# Fitting a helical minibinder to an immunity protein 63 domain

Target sequence: MFVPKGGVESSRKITSSLDELLYWIMSSFVREVAYQYELDHRIENNRDGRRITFPMVIELMGKLQPAWGLKAKSEIDETLSRSPYDDGSY

Starting binder sequence: SLEEFLERLAKLKGKMRELFGIDEDDAEEFADALEELAESDDPDARMLARAMVNFLERYLIEAAEDEDDEEARELGKQLIRRMAELLKNFLRSR

Structure prediction before any mutation:
């Protein structure tokens, strides 16, 4: 749960460390919320659940702090570039 | 249940003041924001509140293991203040 604190000599780490720590912590909560929502509203098992959870993560992070919504979107866009949505047939 | 959550929140509020030395008004403001989320009609807000209380309970247990760690105490104060600000942003945006 705890993120290691940067012990190196940069004084800028104090403020930026806390923001990065909070982003990571709050993002984990938001992902938990999004996954539970997807489970509760899942209609079919043949759709990529990330189609529901990823937009929700972006929205909820943005409600916490607008810059975090933009950061989450950027990270999700990069994830999708490597792993596009996959509505597998089963 | 909501009743169990509010009991946990009341204990958490007391521990934040005792372990981190957080001002009574700051602890109350944070607890009030969590209570508002937990009483919300929005299930996402209720779940966020529960996840945050779960995290803080574990964080406070770990912080109590080293009562002389001033850096950890200061970090805890900053986390609580920042989390309260984030929750207020969330509540306004709903």
């Amino acid at each position: 749960m705890f993120v290691p604190k940067g012990g190196v000599e940069s004084s800028r780490k104090i403020t930026s460390s806390l923001d990065e720590l909070l982003y990571w912590i709050m993002s984990s909560f938001v992902r938990e919320v999004a996954y539970q929502y997807e489970l509760d509203h899942r209609i079919e098992n043949n759709r990529d659940g990330r189609r529901i959870t990823f937009p929700m993560v972006i929205e909820l992070m943005g409600k916490l702090q607008p810059a975090w919504g933009l950061k989450a979107k950027s990270e999700i866009d990069e994830t999708l570039s490597r792993s596009p949505y996959d509505d597998g047939s089963y | 249940s909501l009743e169990e959550f509010l009991e946990r929140l009341a204990k958490l509020k007391g521990k934040m003041r005792e372990l981190f030395g957080i001002d009574e008004d700051d602890a109350e403001e944070f607890a009030d924001a969590l209570e508002e989320l937990a009483e919300s009609d929005d299930p996402d807000a209720r779940m966020l509140a529960r996840a945050m209380v779960n995290f803080l309970e574990r964080y406070l247990i770990e912080a109590a293991e080293d009562e002389d760690d001033e850096e950890a105490r200061e970090l805890g104060k900053q986390l609580i203040r920042r989390m309260a600000e984030l929750l207020k942003n969330f509540l306004r945006s709903r």

The target is an immunity protein 63 domain-containing protein from Enterobacterales. Its site is helical and largely hydrophobic, running from Leu18 and Leu22 past Met26 and Phe29 to Tyr37, with Leu60, Leu64 and Trp68 alongside. The 94-residue minibinder covers this surface with helices 3 and 4.

All structures and binding effects described here are computed, not measured. Each design is made from, and compared with, the best one so far, called the reference. Mutations always refer to the binder.

## Helix 4 near target Leu18

Gln78Glu is predicted to be helpful. Glutamine only grazes target Leu18, whereas glutamate rests against it. Leucine offers no partner for a charge, so the gain may come from better placement of the side chain's methylene groups. This design becomes the reference.

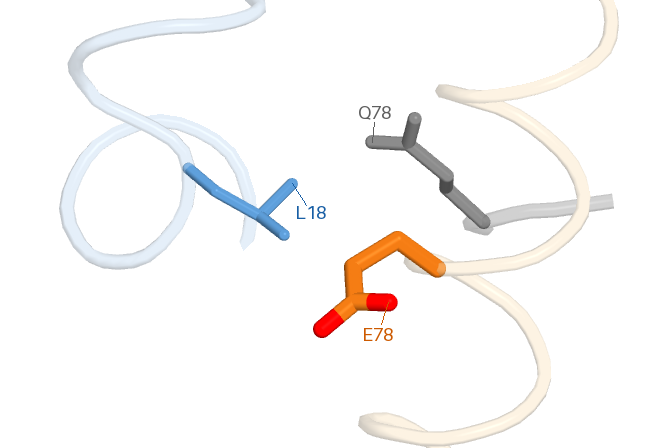
Gln78Glu beside target Leu18, with the old side chain gray, the new one orange and the target blue. Dashes in these pictures mark polar contacts in a single prediction; the text goes by what most predictions agree on, which may be fewer bonds.

Ala72Gly is predicted to be harmful, and alanine stays. Neither residue has a lasting contact with the target, so contacts do not explain the loss. Glycine's flexibility may destabilize helix 4.

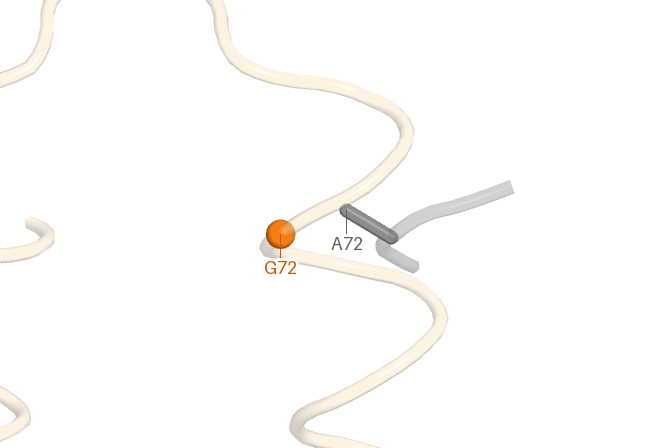
Ala72Gly, with no target residue near enough to draw.

## Helix 3 and the centre of the site

Combining Leu48Ile, Met52Phe, Phe55Lys and Glu71Asp is predicted to be very harmful, and the design is dropped. In the reference, binder Leu48, Met52 and Phe55 all meet target Phe29. The mutant cannot be placed reliably. A lysine charge in this nonpolar cluster is a plausible cause, though its effect is not isolated.

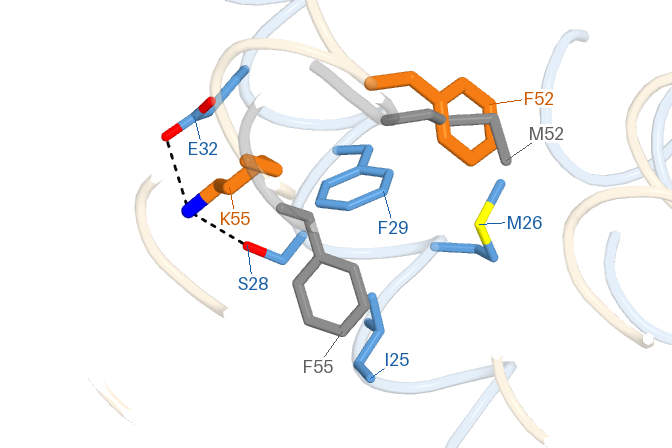
Phe55Lys and Met52Phe near target Ile25, Met26 and Phe29.

Pro43Glu, Asp44Pro, Tyr59Gln and Leu86Ala together are predicted to be helpful. Binder Glu43 gains contact with target Tyr37 and a hydrogen bond to target His41, despite the like charge of target Asp40 nearby. Position 44 trades target Val33 for Tyr37, Met56 and Leu60, a surface that plausibly suits proline better than aspartate. Binder Ala86 still reaches target Leu64 and Trp68, while Gln59 makes no stable contact.

Elsewhere, binder Leu48 shifts from target Phe29 to Leu64, and binder Met83 gains target Met26. No single mutation can claim the benefit, and all four enter the reference.

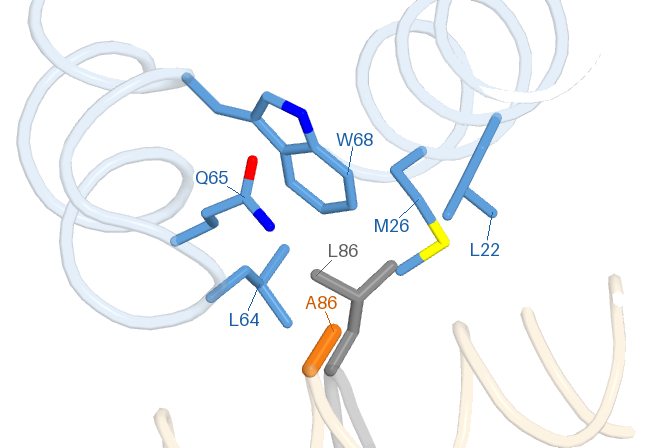
Leu86Ala among target Leu22, Met26, Leu64 and Trp68.

## Along the face of helix 4

Leu79Phe is predicted to be harmless, but without benefit. Leucine lies against target Leu18 and Leu22, and the ring against Leu22 and Ile25, while binder Leu48 loses target Leu64. The changes appear to balance, and leucine stays.

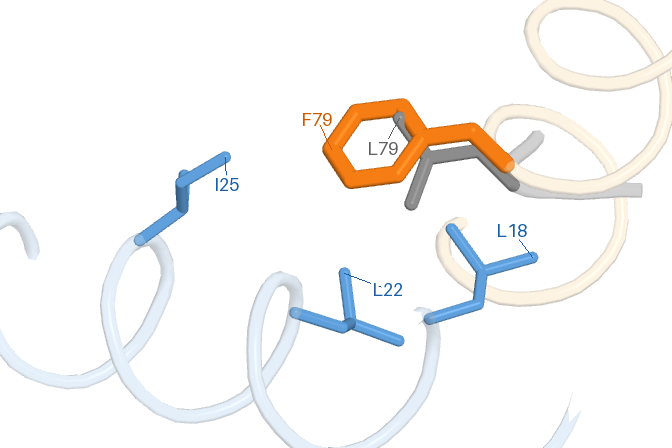
Leu79Phe with target Leu18, Leu22 and Ile25.

For Glu78Ala, the prediction is neutral. Alanine keeps only a faint contact with target Leu18, which suggests that this contact alone does not explain glutamate's earlier advantage over glutamine. The reference retains Glu78.

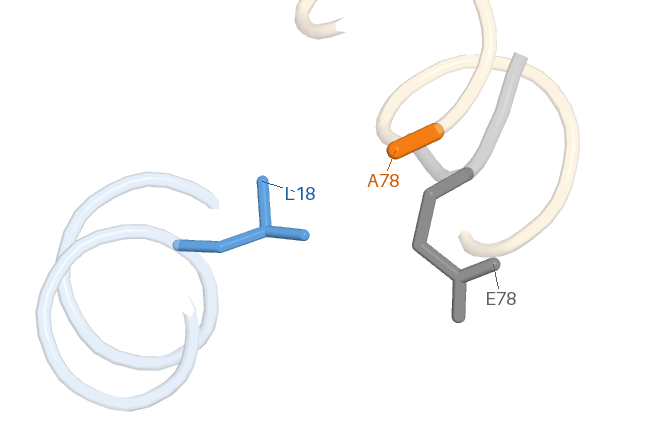
Glu78Ala next to target Leu18.

A design with Glu43Asp, Phe55Lys, Ala86Phe and Leu87Tyr is predicted to be very harmful and is rejected. No dependable binding arrangement emerges. Lysine again replaces the ring that covers target Ile25 and Phe29, but the new aromatic residues could also crowd target Leu64, and the shorter aspartate might miss target His41.

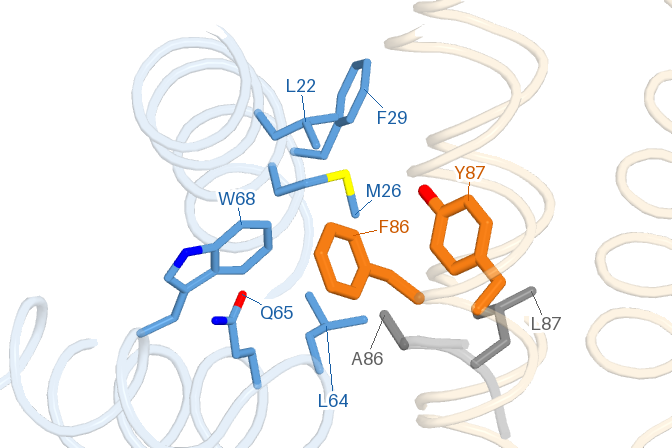
Ala86Phe and Leu87Tyr near target Met26, Phe29, Leu64 and Trp68.

Leu79Ile is predicted to be harmless. Firm contact with target Leu18 and Leu22 gives way to light contact spread over these and target Phe2, Leu21 and Ile25. The position seems to accept several hydrophobic shapes, and the reference is unchanged.

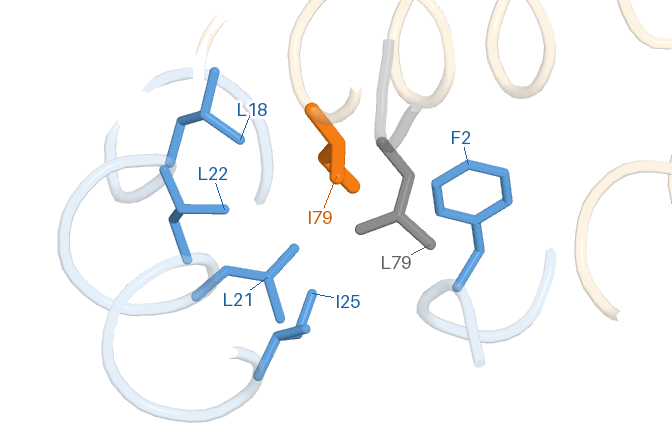
Leu79Ile among target Phe2, Leu18, Leu21, Leu22 and Ile25.

Leu75Gln makes little predicted difference and is not adopted. Both side chains lean on target Leu18, so glutamine's methylene groups may supply all the nonpolar surface needed here.

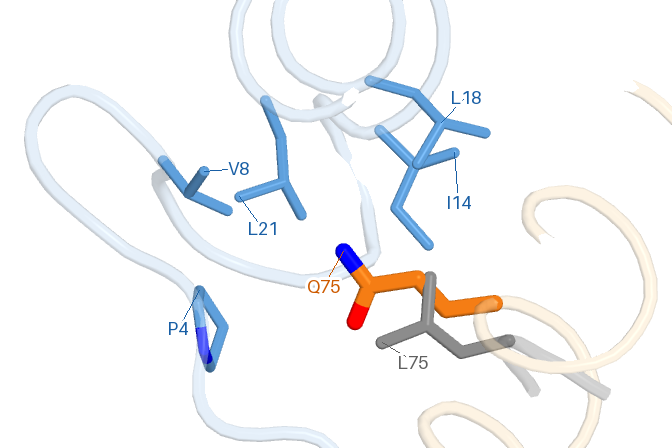
Leu75Gln near target Ile14, Leu18 and Leu21.

## Around target Leu60 and Leu64

Pro44Phe is predicted to be very harmful, so proline stays. Phenylalanine reaches the same target residues, Tyr37, Met56 and Leu60, but other helix 3 contacts suffer. Binder Glu43 loses its hydrogen bond to target His41, and binder Leu48 and Ala51 lose target Leu64 and Phe29, respectively. The larger ring probably displaces the helix, and new contacts from helix 4 do not compensate.

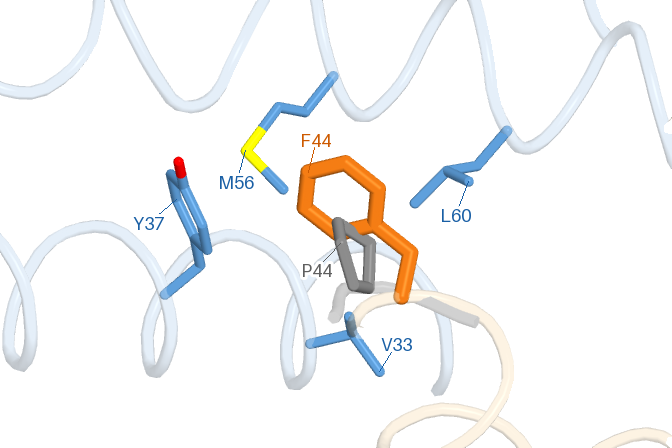
Pro44Phe with target Val33, Tyr37, Met56 and Leu60.

Together, Leu75Glu, Ala86Val, Asn89Arg and Phe90Glu are predicted to do substantial harm, and none is kept. Binder Phe90 lies across target Leu60, Lys63 and Leu64 and shares a backbone hydrogen bond with Lys63; glutamate retains only the Leu64 contact. Arginine at 89 loses asparagine's hydrogen bond to the target Leu64 backbone. Position 75 moves from target Leu18 to Leu21, while position 86 keeps its partners. A loosened end of helix 4 is a likely explanation, though no one mutation can be blamed.

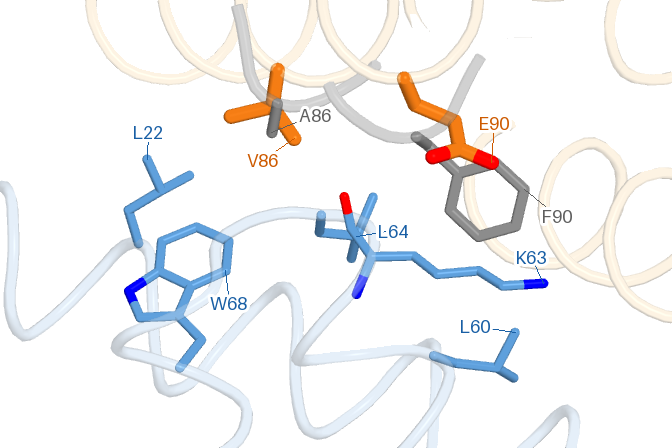
Phe90Glu and Ala86Val facing target Leu60, Lys63, Leu64 and Trp68.

The set Leu48His, Phe55Gln, Glu71Leu and Asn89Glu is predicted to be strongly harmful and is discarded. The modelled complex is too uncertain to interpret. Polar groups replace side chains that cover target Leu64, Ile25 and Phe29, and the hydrogen-bonding asparagine also goes; any of these changes could contribute.

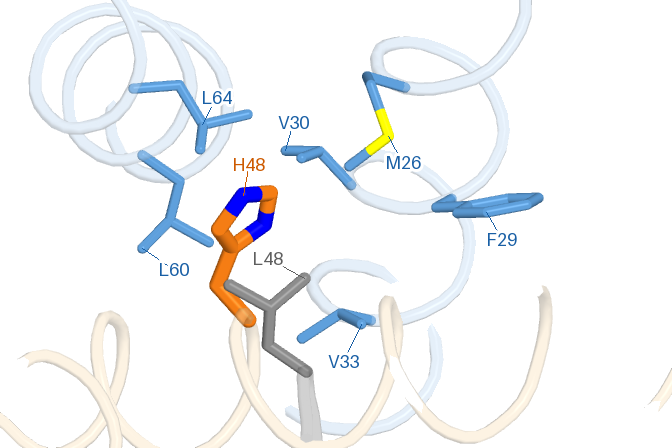
Leu48His among target Phe29, Val30, Val33, Leu60 and Leu64.

Leu48Gln alone is predicted to be very harmful. Leucine sits against target Leu64, whereas glutamine only skims target Val30, Val33, Leu60 and Leu64, and binder Ala51 loses target Phe29. An amide here probably gives up water without finding new hydrogen-bond partners. Leucine stays, and the contrast with Leu75Gln shows how much a mutation's cost depends on its surroundings.

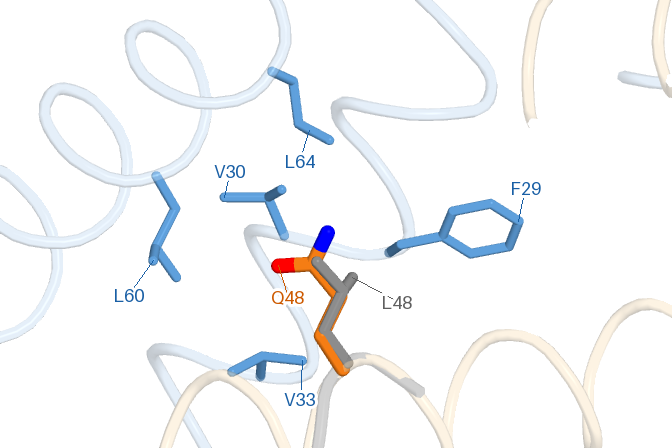
Leu48Gln with target Phe29, Val30, Val33, Leu60 and Leu64.

## The length of helix 3

Glu43Trp is predicted to be harmless, though no improvement. Tryptophan gives up the hydrogen bond to target His41 and spreads over target Val33, Gln36 and Tyr37, while binder Pro44 loses that tyrosine. Added surface and relief from repulsion by target Asp40 may offset the losses. Glutamate remains in the reference.

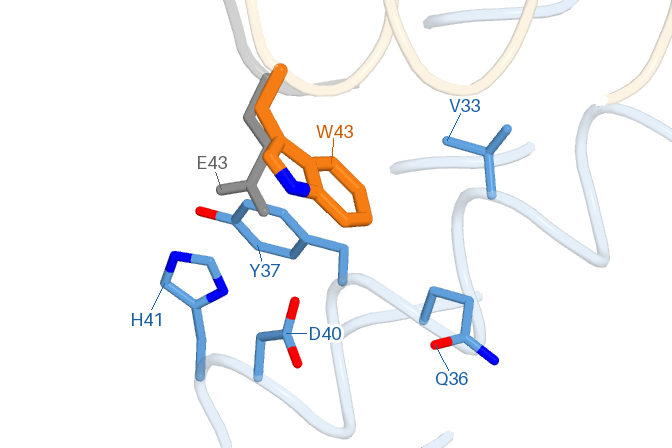
Glu43Trp near target Val33, Gln36, Tyr37, Asp40 and His41.

With Phe55Tyr, Met83Gln, Asn89Ser and Phe90Arg, the predicted effect is very harmful, and the reference stands. The binder has no trustworthy placement. The mutations add polarity opposite target Ile25 and Phe29, Leu22 and Met26, and Leu60 and Leu64, so several hydrophobic patches may be disturbed at once.

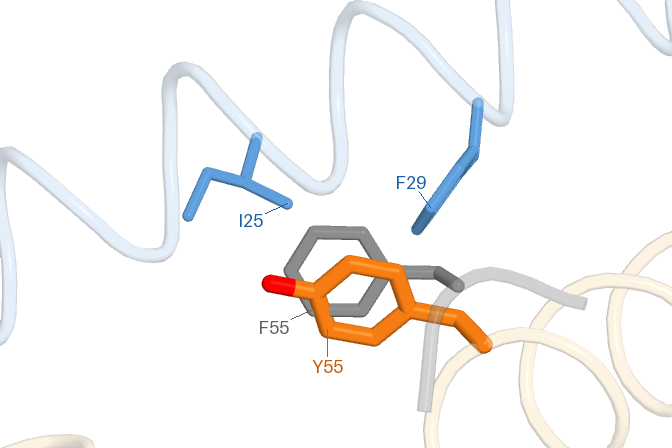
Phe55Tyr beside target Ile25 and Phe29.

Arg58Gln is predicted to be helpful and joins the reference. Neither residue engages the target consistently, and binder Pro44 and Leu48 actually lose close contact with target Met56 and Leu64, respectively. The contacts do not account for this gain.

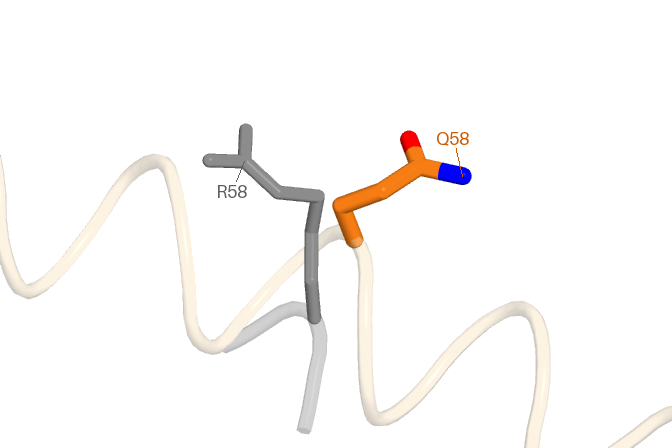
Arg58Gln, with no target residue within drawing range.

## Facing target Leu18 to Glu32

Met83Leu is predicted to be harmful. Methionine meets target Met26, and leucine meets target Leu22 as well. The branched side chain may fit less comfortably than flexible methionine, which is retained: an extra contact need not mean a better fit.

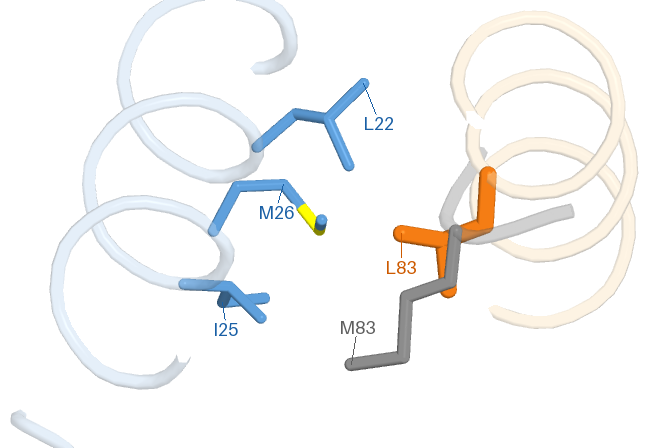
Met83Leu with target Leu22, Ile25 and Met26.

Leu48Met, Glu71Phe, Arg82Phe and Ala86Val are jointly predicted to be very harmful and are not kept. Binder Arg82 lays its chain along target Leu18 and Leu22 and forms a salt bridge with target Asp19. Phenylalanine keeps these neighbours but cannot pair with the charge, and binder Leu75 loses target Leu18. Binder Met48 reaches target Leu64, position 86 keeps its partners, and position 71 stays off the interface. The lost salt bridge is a reasonable but unproven cause.

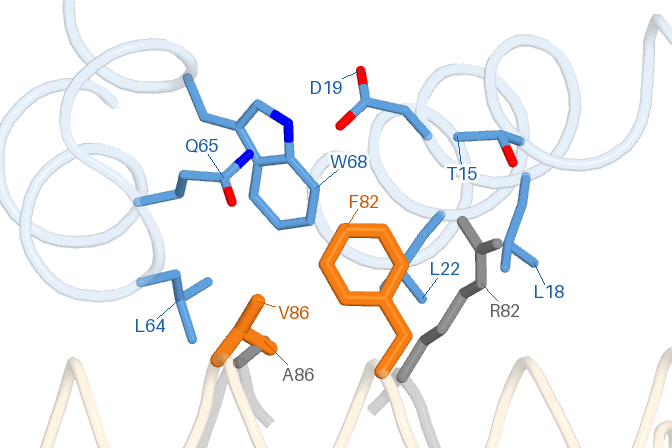
Arg82Phe and Ala86Val near target Leu18, Asp19, Leu22, Leu64 and Trp68.

Ala51Gln is predicted to be neutral. Glutamine turns alanine's glancing contacts with target Phe29 and Glu32 into closer ones, but the cost of confining a polar side chain may cancel the benefit. Alanine stays.

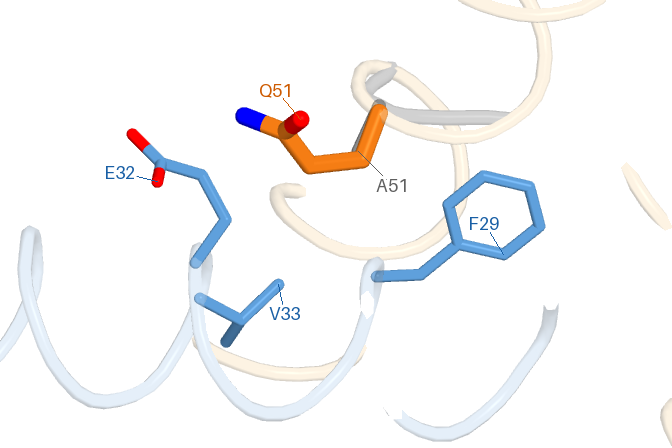
Ala51Gln beside target Phe29, Glu32 and Val33.

## The complete interface

The best design carries Pro43Glu, Asp44Pro, Arg58Gln, Tyr59Gln, Gln78Glu and Leu86Ala. It is predicted to be far better than the starting binder, and its interface is modelled with confidence.

Final binder sequence: SLEEFLERLAKLKGKMRELFGIDEDDAEEFADALEELAESDDEPARMLARAMVNFLEQQLIEAAEDEDDEEARELGKELIRRMAEALKNFLRSR

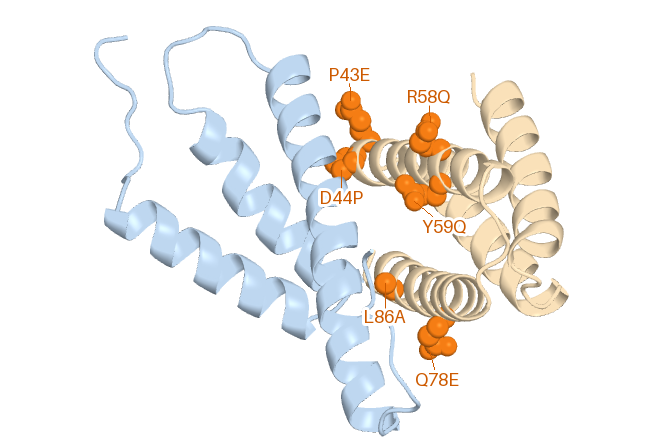
The final complex, with the target pale blue, the binder pale orange and side chains that differ from the start as orange spheres.

On binder helix 3, the predictions favor compact Pro44 against target Tyr37 and Leu60, and nonpolar Leu48; single mutations support both. Binder Met47 covers target Val33 to Tyr37, while binder Met52 and Phe55 meet target Phe29. Every design that replaces Phe55 fares badly, though always alongside other mutations.

On helix 4, they favor flexible Met83 against target Met26. Evidence from combined mutations also supports Arg82 opposite target Asp19, small Ala86 beside target Trp68, and hydrogen-bonding Asn89 and aromatic Phe90 at target Leu64.

Binder positions 43, 51, 75, 78 and 79 allow some variation. The predictions argue against glycine at 72, a bulky ring at 44, and polar or charged replacements for the side chains covering the target's hydrophobic centre.